# Side-chain substitutions in a minibinder against dihydrofolate reductase

The target was a Bacteroidota dihydrofolate reductase, the enzyme that reduces dihydrofolate to tetrahydrofolate.

Target sequence: MKIILIAAVAKNRVIGKDNQLIWSLSADLKRFKNLTTGHHILMGRKTFESLGRLLPNRTHLVISKSPELQLPEGHFKFSALEEAIIFCNKIGVEKLFVIGGGQVYRESIDLCDELEITEVEANPEGDTFFPEINLDIWKETHRESFPQDEKNEFAYSFVNYKKK

The starting minibinder, 71 residues long: MKELGITDDELDDIIIHMFFNGLAGFDSEEVLNITQEDFNKIKKIFKAADPDSVEALERLYKYLKEKYANQ

Predicted structure:
Amino acid sequence: MKIILIAAVAKNRVIGKDNQLIWSLSADLKRFKNLTTGHHILMGRKTFESLGRLLPNRTHLVISKSPELQLPEGHFKFSALEEAIIFCNKIGVEKLFVIGGGQVYRESIDLCDELEITEVEANPEGDTFFPEINLDIWKETHRESFPQDEKNEFAYSFVNYKKK
Amino acid sequence: MKELGITDDELDDIIIHMFFNGLAGFDSEEVLNITQEDFNKIKKIFKAADPDSVEALERLYKYLKEKYANQ
């Protein structure tokens, strides 16, 4: 199974404030949709609640210890990250996308095979941070950079990392 | 959402847009606190980003307001 972390990260490593994203990047929304459609997506409880509904054509895996959280048939809750990974391996999942939030990123980054990072040219205030990417472990394999425009509030780059 | 004539593609764009622009909990009782004025602001932002799904967004908003008002 390939575990792929997908995130948008500011220059100061901020990824959110008050459980919300803090920029509008139409190109990043399209990237997220194109990459994750048809796959399993792994997230923390706060990220799941922020979605408000299930995304179409994706299997949701939610990390939560809350007994009150219940998911429809075909979507799954786990009390720990390791349980979700064991489950995915057991049923033969080929790709697992980690979509946040901050705690799930921190716990999972060393377990991932690939990082799909949108680097955002901004330094916003925030309370949630992406972990530092250790370049002794991770190698940048692709970068495509774009300017700010009408649909994208800041300049950004789509950056791929793989383990050395 | 099929009963509202909202395609999976339209719903996908709506959810992703709401999530990335900080309108968490849109499908909950919190929708009752969204005024028509607030929704019109949301619609303008959404129209700039994804004009093809604006009618689906309007149908979904109306449906959710009715759904939670009847609870």

The site on the target combined helices and loops. Its hydrophobic residues included Leu21, Leu29, Phe32, Leu51, Leu55 and Pro56, accompanied by the basic Lys30, Lys33, Arg53, Arg58 and Lys151. The starting binder met this surface mainly through its first helix.

All structures and outcomes described here were computed, and none was measured. Each round made substitutions in the incumbent, the best design up to that point, and was judged against it.

## Round 1: D27F

The substitution D27F replaced an aspartate in binder helix 2 that formed a salt bridge with target Arg53. The predicted outcome for binding was a large improvement, and D27F was carried forward. Phe27 lay against target Gly52 and Arg53. An aromatic face can cover both exposed glycine backbone and an arginine side chain, which was probably worth more than the ion pair.

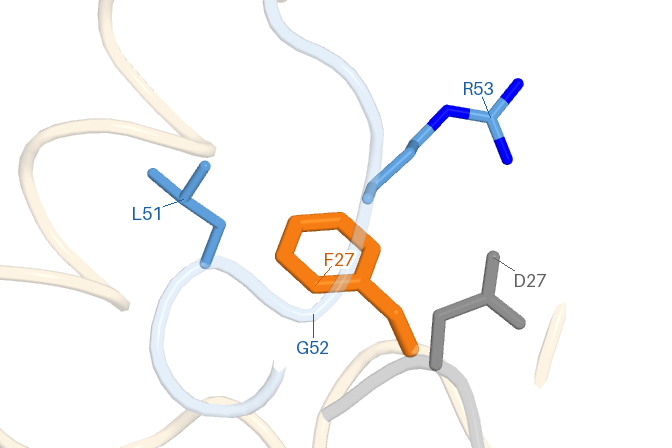
D27F beside target Leu51, Gly52 and Arg53, with the old side chain in gray, the new one in orange and target residues in blue. The close-ups each come from a single predicted structure, whose polar contacts are dashed; the text follows the consensus of the predictions, so the two can differ.

## Round 2: F27I and D50R

Binder Phe27 covered target Gly52 and Arg53, while Asp50, in a binder loop, paired with target Lys30. Carrying F27I and D50R, the binder was greatly impaired in predicted binding relative to the incumbent. Ile27 kept the same partners, but Arg50 lost the salt bridge and sat near the positive charge of target Lys33. Repulsion and loss of the ring were both plausible costs, and this round could not separate them.

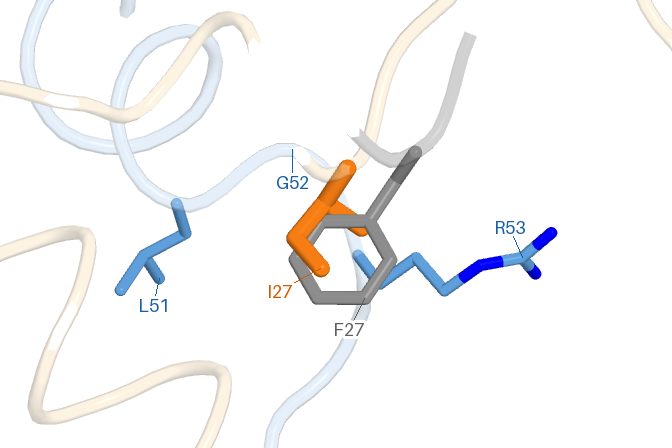
F27I with target Leu51, Gly52 and Arg53.

## Round 3: D8Q

Asp8, in binder helix 1, rested against target Pro56. The modelled effect of D8Q on binding was about neutral, and the incumbent stayed. Gln8 touched the same proline, suggesting that this contact did not depend on a negative charge.

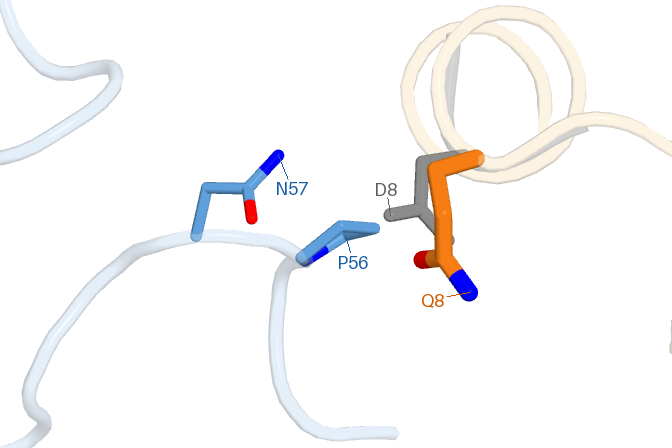
D8Q near target Pro56 and Asn57.

## Round 4: M18Y

Met18, also in binder helix 1, had no consistent partner on the target. Edited by M18Y, the binder was expected to bind much less strongly. Tyr18 found no lasting partner either, but the surrounding contacts shifted: binder Ala24 left target Ser50, for example, while binder Ile15 reached target Leu51. The bulky ring may have disturbed the binder's own packing, though the contacts did not explain so large a loss.

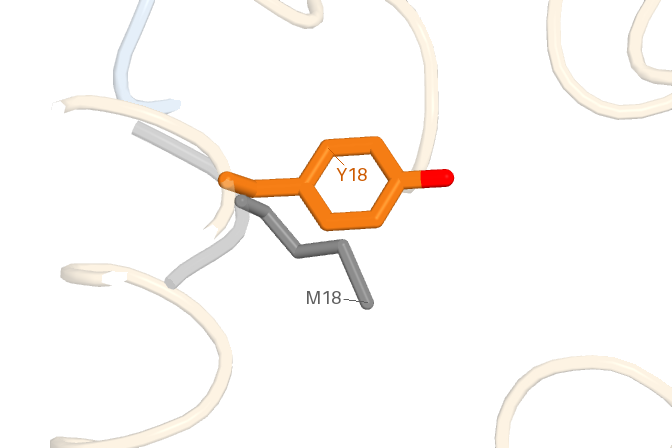
M18Y, with no target residue near enough to be drawn.

## Round 5: M1I and L11V

The binder's N-terminal Met1 touched target Arg53, and Leu11 in its first helix touched target Pro56. In the predictions, M1I with L11V appeared to compromise binding severely. Ile1 still met the arginine, whereas Val11 no longer engaged the target. Valine's shorter reach and lower helix propensity made it the likelier cause, but neither substitution was tested alone.

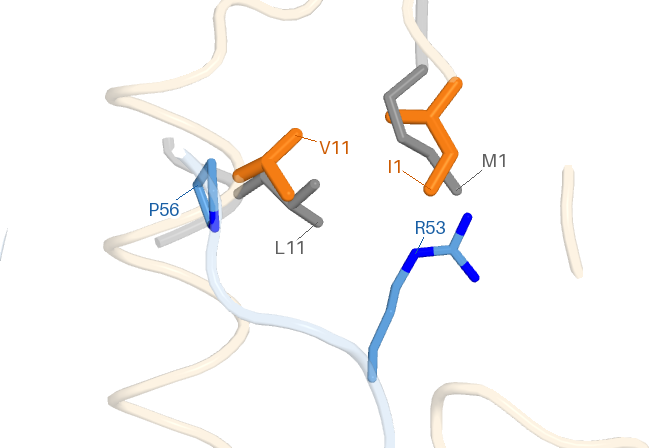
M1I and L11V with target Arg53 and Pro56.

## Round 6: D12N

Asp12, in binder helix 1, lay against target Lys33 and Pro56 and formed a salt bridge with target Arg58. The D12N variant was compared with the incumbent, and its predicted binding was judged worse. Asn12 preserved the packing and made hydrogen bonds to target Thr37 and Arg58, while binder Asp9 lost a backbone hydrogen bond with target Lys33. The neutral amide probably did not fully replace the ion pair.

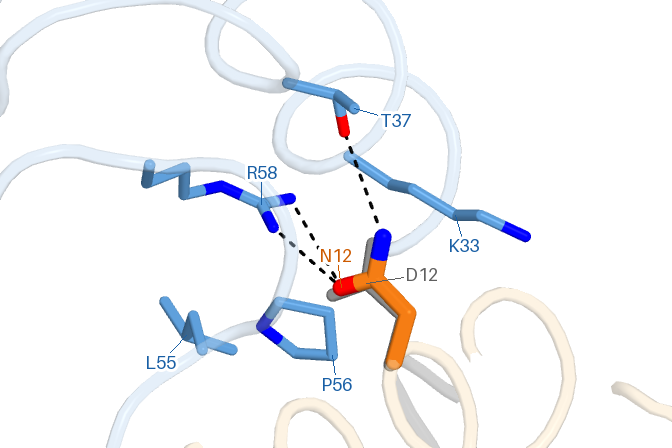
D12N among target Lys33, Thr37, Pro56 and Arg58.

## Round 7: I16V

The substitution I16V shortened a residue of binder helix 1 that nestled among target Leu29, Phe32 and Lys33. The computed outcome for binding was a steep decline. Val16 still reached the leucine and phenylalanine but not the lysine. Such a penalty for one methylene group suggested that isoleucine filled this hydrophobic recess closely.

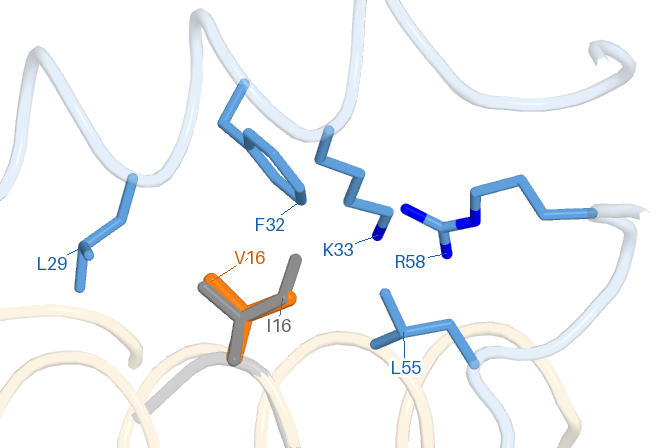
I16V facing target Leu29, Phe32, Lys33 and Leu55.

## Round 8: F27K

Binder Phe27 lay over the target loop at Gly52 and Arg53. Carrying F27K, the binder was predicted to be heavily impaired in binding compared with the incumbent. The variant could not be placed reliably, so the lysine's contacts remained unknown. Removing the ring and bringing a positive charge toward target Arg53 would be unfavorable, but that explanation rested on chemistry alone.

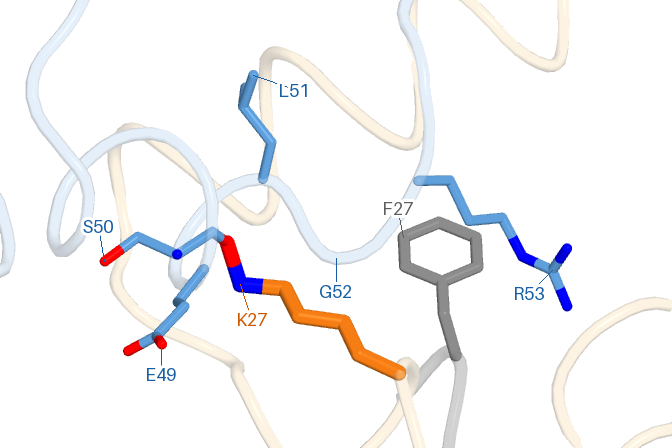
F27K with the target segment from Glu49 to Arg53.

## Round 9: I15T

Ile15, in binder helix 1, contacted target Arg53 and Leu55. The predicted effect of I15T on binding was negative. Thr15 retained both partners, with some contacts gained and others lost elsewhere. A smaller side chain bearing a hydroxyl probably made a poorer match for the leucine and the aliphatic stem of the arginine.

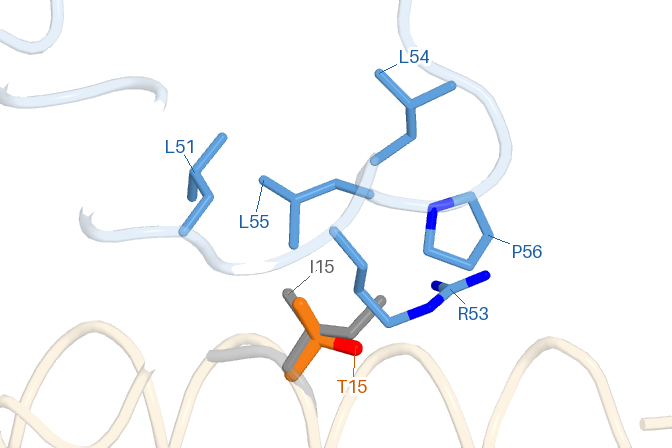
I15T beside target Leu51, Arg53 and Leu55.

## Round 10: D12A and I15Q

Binder Asp12 paired with target Arg58 and touched Lys33 and Pro56, while binder Ile15 leaned on target Arg53 and Leu55. Edited by D12A and I15Q, the binder was expected to bind far less strongly. Ala12 kept only the proline contact. Gln15 held its neighbors and added hydrogen bonds to the target backbone at Arg53 and Leu54, but binder Phe27 slipped off target Gly52. The new bonds apparently could not repay the lost charge pairing and hydrophobic surface, although each substitution's share was unresolved.

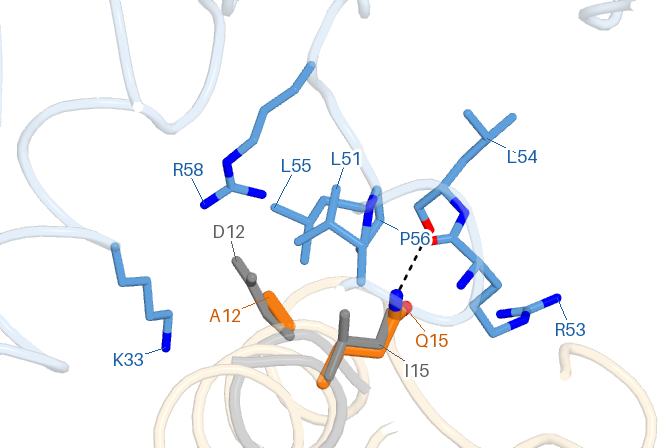
I15Q and D12A with target Lys33, Arg53, Leu54, Leu55, Pro56 and Arg58.

## Round 11: D12M

D12M put a long nonpolar side chain in place of binder Asp12, the salt-bridge partner of target Arg58. In the modelling, it appeared to compromise binding badly. Met12 touched target Lys33, Thr37, Pro56 and Arg58 but made no polar bond. It probably crowded the charged residues and shielded them from water without offering an oxygen in return.

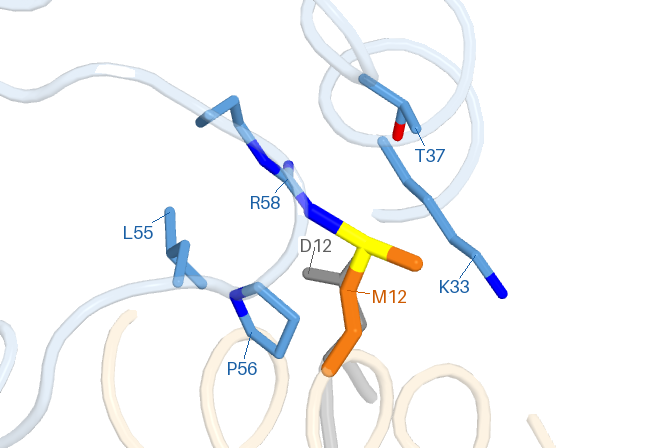
D12M among target Lys33, Thr37, Pro56 and Arg58.

## Round 12: D9E and F20Y

In binder helix 1, Asp9 held target Lys33 through a salt bridge and a backbone hydrogen bond, and Phe20 sat against target Leu29 and Phe32. The variant with D9E and F20Y was set against the incumbent, and its computed binding was judged far worse. Glu9 kept only the salt bridge. Tyr20 contacted target Leu21, Asp28 and Leu29, hydrogen-bonding to the aspartate, but lost target Phe32. The hydroxyl may have drawn the ring from its hydrophobic seat, though D9E could also have contributed.

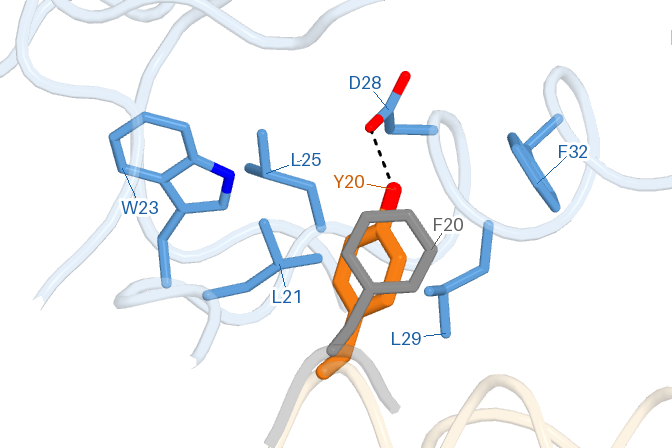
F20Y with target Leu21, Asp28, Leu29 and Phe32.

## Round 13: D12S and A48K

D12S and A48K were made together. Binder Asp12 had engaged target Lys33, Pro56 and Arg58, while Ala48, in binder helix 4, only grazed target Lys151. The predicted outcome for binding was an improvement, and both substitutions joined D27F in the incumbent.

Ser12 gave up the aspartate's packing but hydrogen-bonded to target Arg58, and Lys48 made a backbone hydrogen bond with target Lys151. Serine may have been an adequate small partner for the arginine, or the new attachment at helix 4 may have outweighed a loss at position 12. Neither could be credited alone.

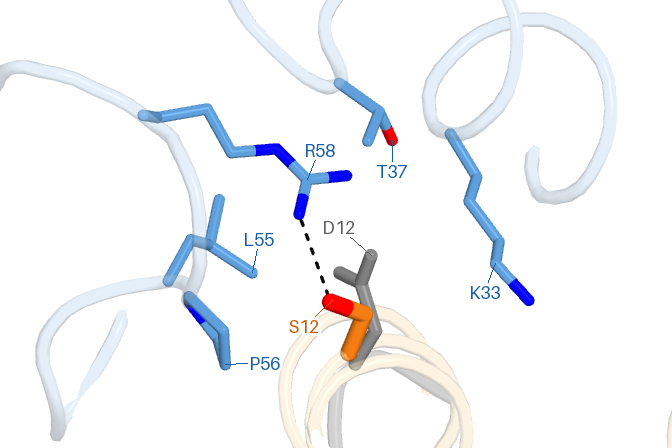
D12S near target Lys33, Pro56 and Arg58.

## Round 14: F20S

In the new incumbent, binder Phe20 lay among target Leu21, Leu29 and Phe32. Carrying F20S, the binder was impaired in modelled binding. Ser20 reached only target Leu29, and binder Lys48 and Ala49 lost their backbone hydrogen bonds with the target. Despite new contacts elsewhere, serine probably left too much of the hydrophobic patch uncovered.

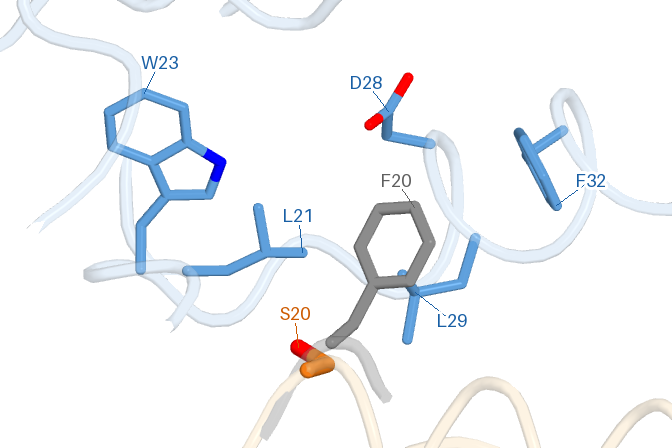
F20S facing target Leu21, Leu29 and Phe32.

## Round 15: D50F

By this stage, the binder's loop residue Asp50 made only glancing contact with target Lys30. The computed effect of D50F on binding was positive, and the substitution was carried forward. Phe50 settled against target Leu29, while binder Lys48 shifted its hydrogen bond to the backbone of target Glu150 and lay along target Lys151. The ring likely extended the hydrophobic cluster of binder Ile16 and Phe20, at the price of an aspartate that was contributing little.

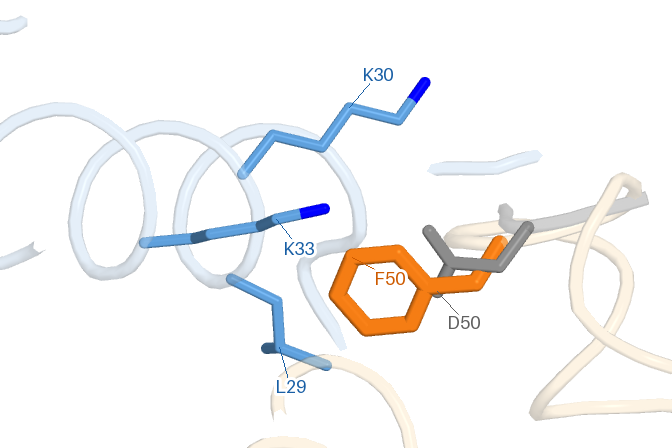
D50F beside target Leu29, Lys30 and Lys33.

## Round 16: I15Y

Binder Ile15 still rested on target Arg53 and Leu55. Edited by I15Y, the binder was expected to bind less strongly. Tyr15 kept these partners and reached target Pro56, but binder Leu11 lost its own contact with that proline. The larger ring seemed to displace a neighbor, consistent with a space best suited to a medium-sized aliphatic residue.

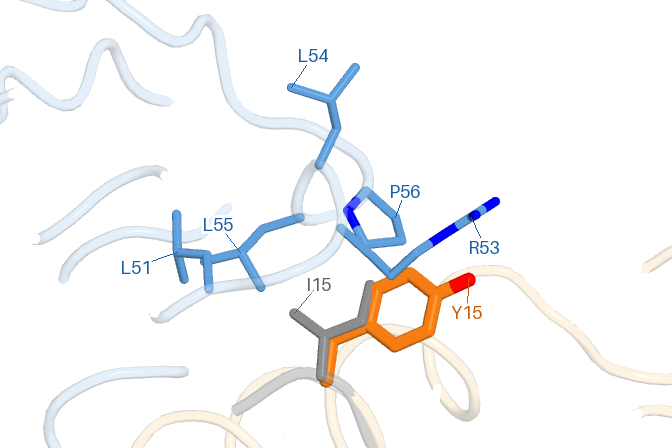
I15Y with target Arg53, Leu55 and Pro56.

## Round 17: F19I

Phe19, in binder helix 1, spanned target Thr47, Ser50 and Leu51. According to the predictions, F19I appeared to compromise binding sharply. Ile19 touched only the leucine, and binder Ile16 lost contact with target Leu55. Hydrophobicity alone seemed insufficient here, probably because isoleucine lacked the ring's reach and breadth.

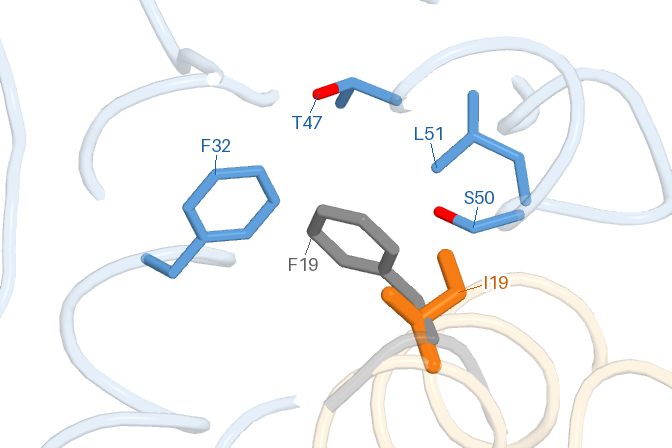
F19I among target Phe32, Thr47, Ser50 and Leu51.

## Round 18: F27Q

Binder Phe27 continued to cover target Gly52 and Arg53. The F27Q variant was weighed against the incumbent, and its predicted binding was judged worse. Gln27 stayed against the arginine but left the glycine. A flexible polar chain presumably covered this loop less well than a flat ring, in keeping with the other residues tried there.

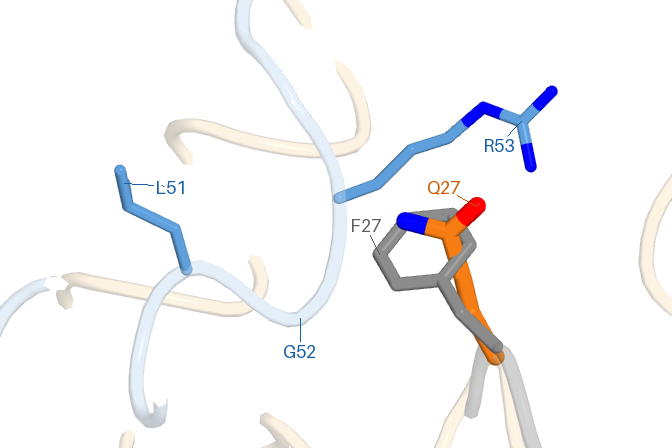
F27Q beside target Leu51, Gly52 and Arg53.

## The final design and what the target wants

The best design overall came from round 15 and carried D12S, D27F, A48K and D50F. It was predicted to bind far better than the start, and its interface was modelled with confidence.

Final sequence: MKELGITDDELSDIIIHMFFNGLAGFFSEEVLNITQEDFNKIKKIFKKAFPDSVEALERLYKYLKEKYANQ

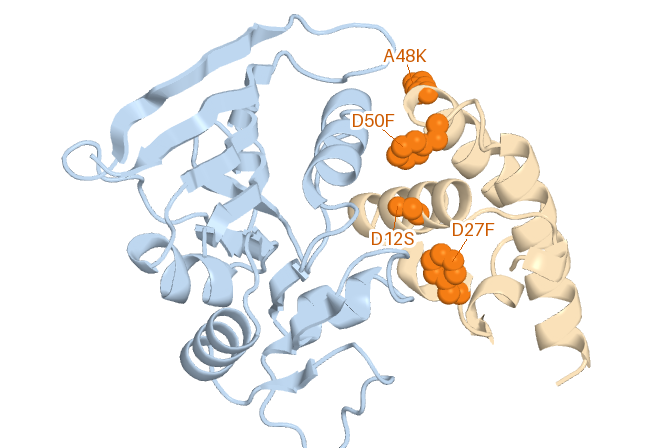
The whole final complex, with the target in pale blue, the binder in pale orange and the side chains that differ from the start as orange spheres.

The predictions favored a closely fitted hydrophobic face on binder helix 1. That meant isoleucine at 15 against target Arg53 and Leu55, isoleucine at 16 and phenylalanine at 20 around target Leu29 and Phe32, and phenylalanine at 19 across target Thr47, Ser50 and Leu51. Leucine at 11 probably belonged to this set too. Beyond the helix, they favored phenylalanine at binder position 27, over target Gly52 and Arg53, and at binder position 50, against target Leu29.

The polar preferences were less certain. Binder Asp9 and Asp13 paired with target Lys33, but neither was varied alone. At binder position 12, the favored designs offered target Arg58 an aspartate, or a serine when accompanied by binder Lys48, which reached the target loop at Glu150 and Lys151. Binder position 8 accepted either aspartate or glutamine.

The predictions argued against shrinking the hydrophobic anchors or making them polar, against tyrosine at binder positions 15 and 18, and against asparagine or methionine at 12. Positive charges near target Lys33 or Arg53 also looked risky. Extra contacts or hydrogen bonds did not by themselves improve predicted binding, which seemed to depend more on each side chain's size, shape and polarity suiting the surface it covered.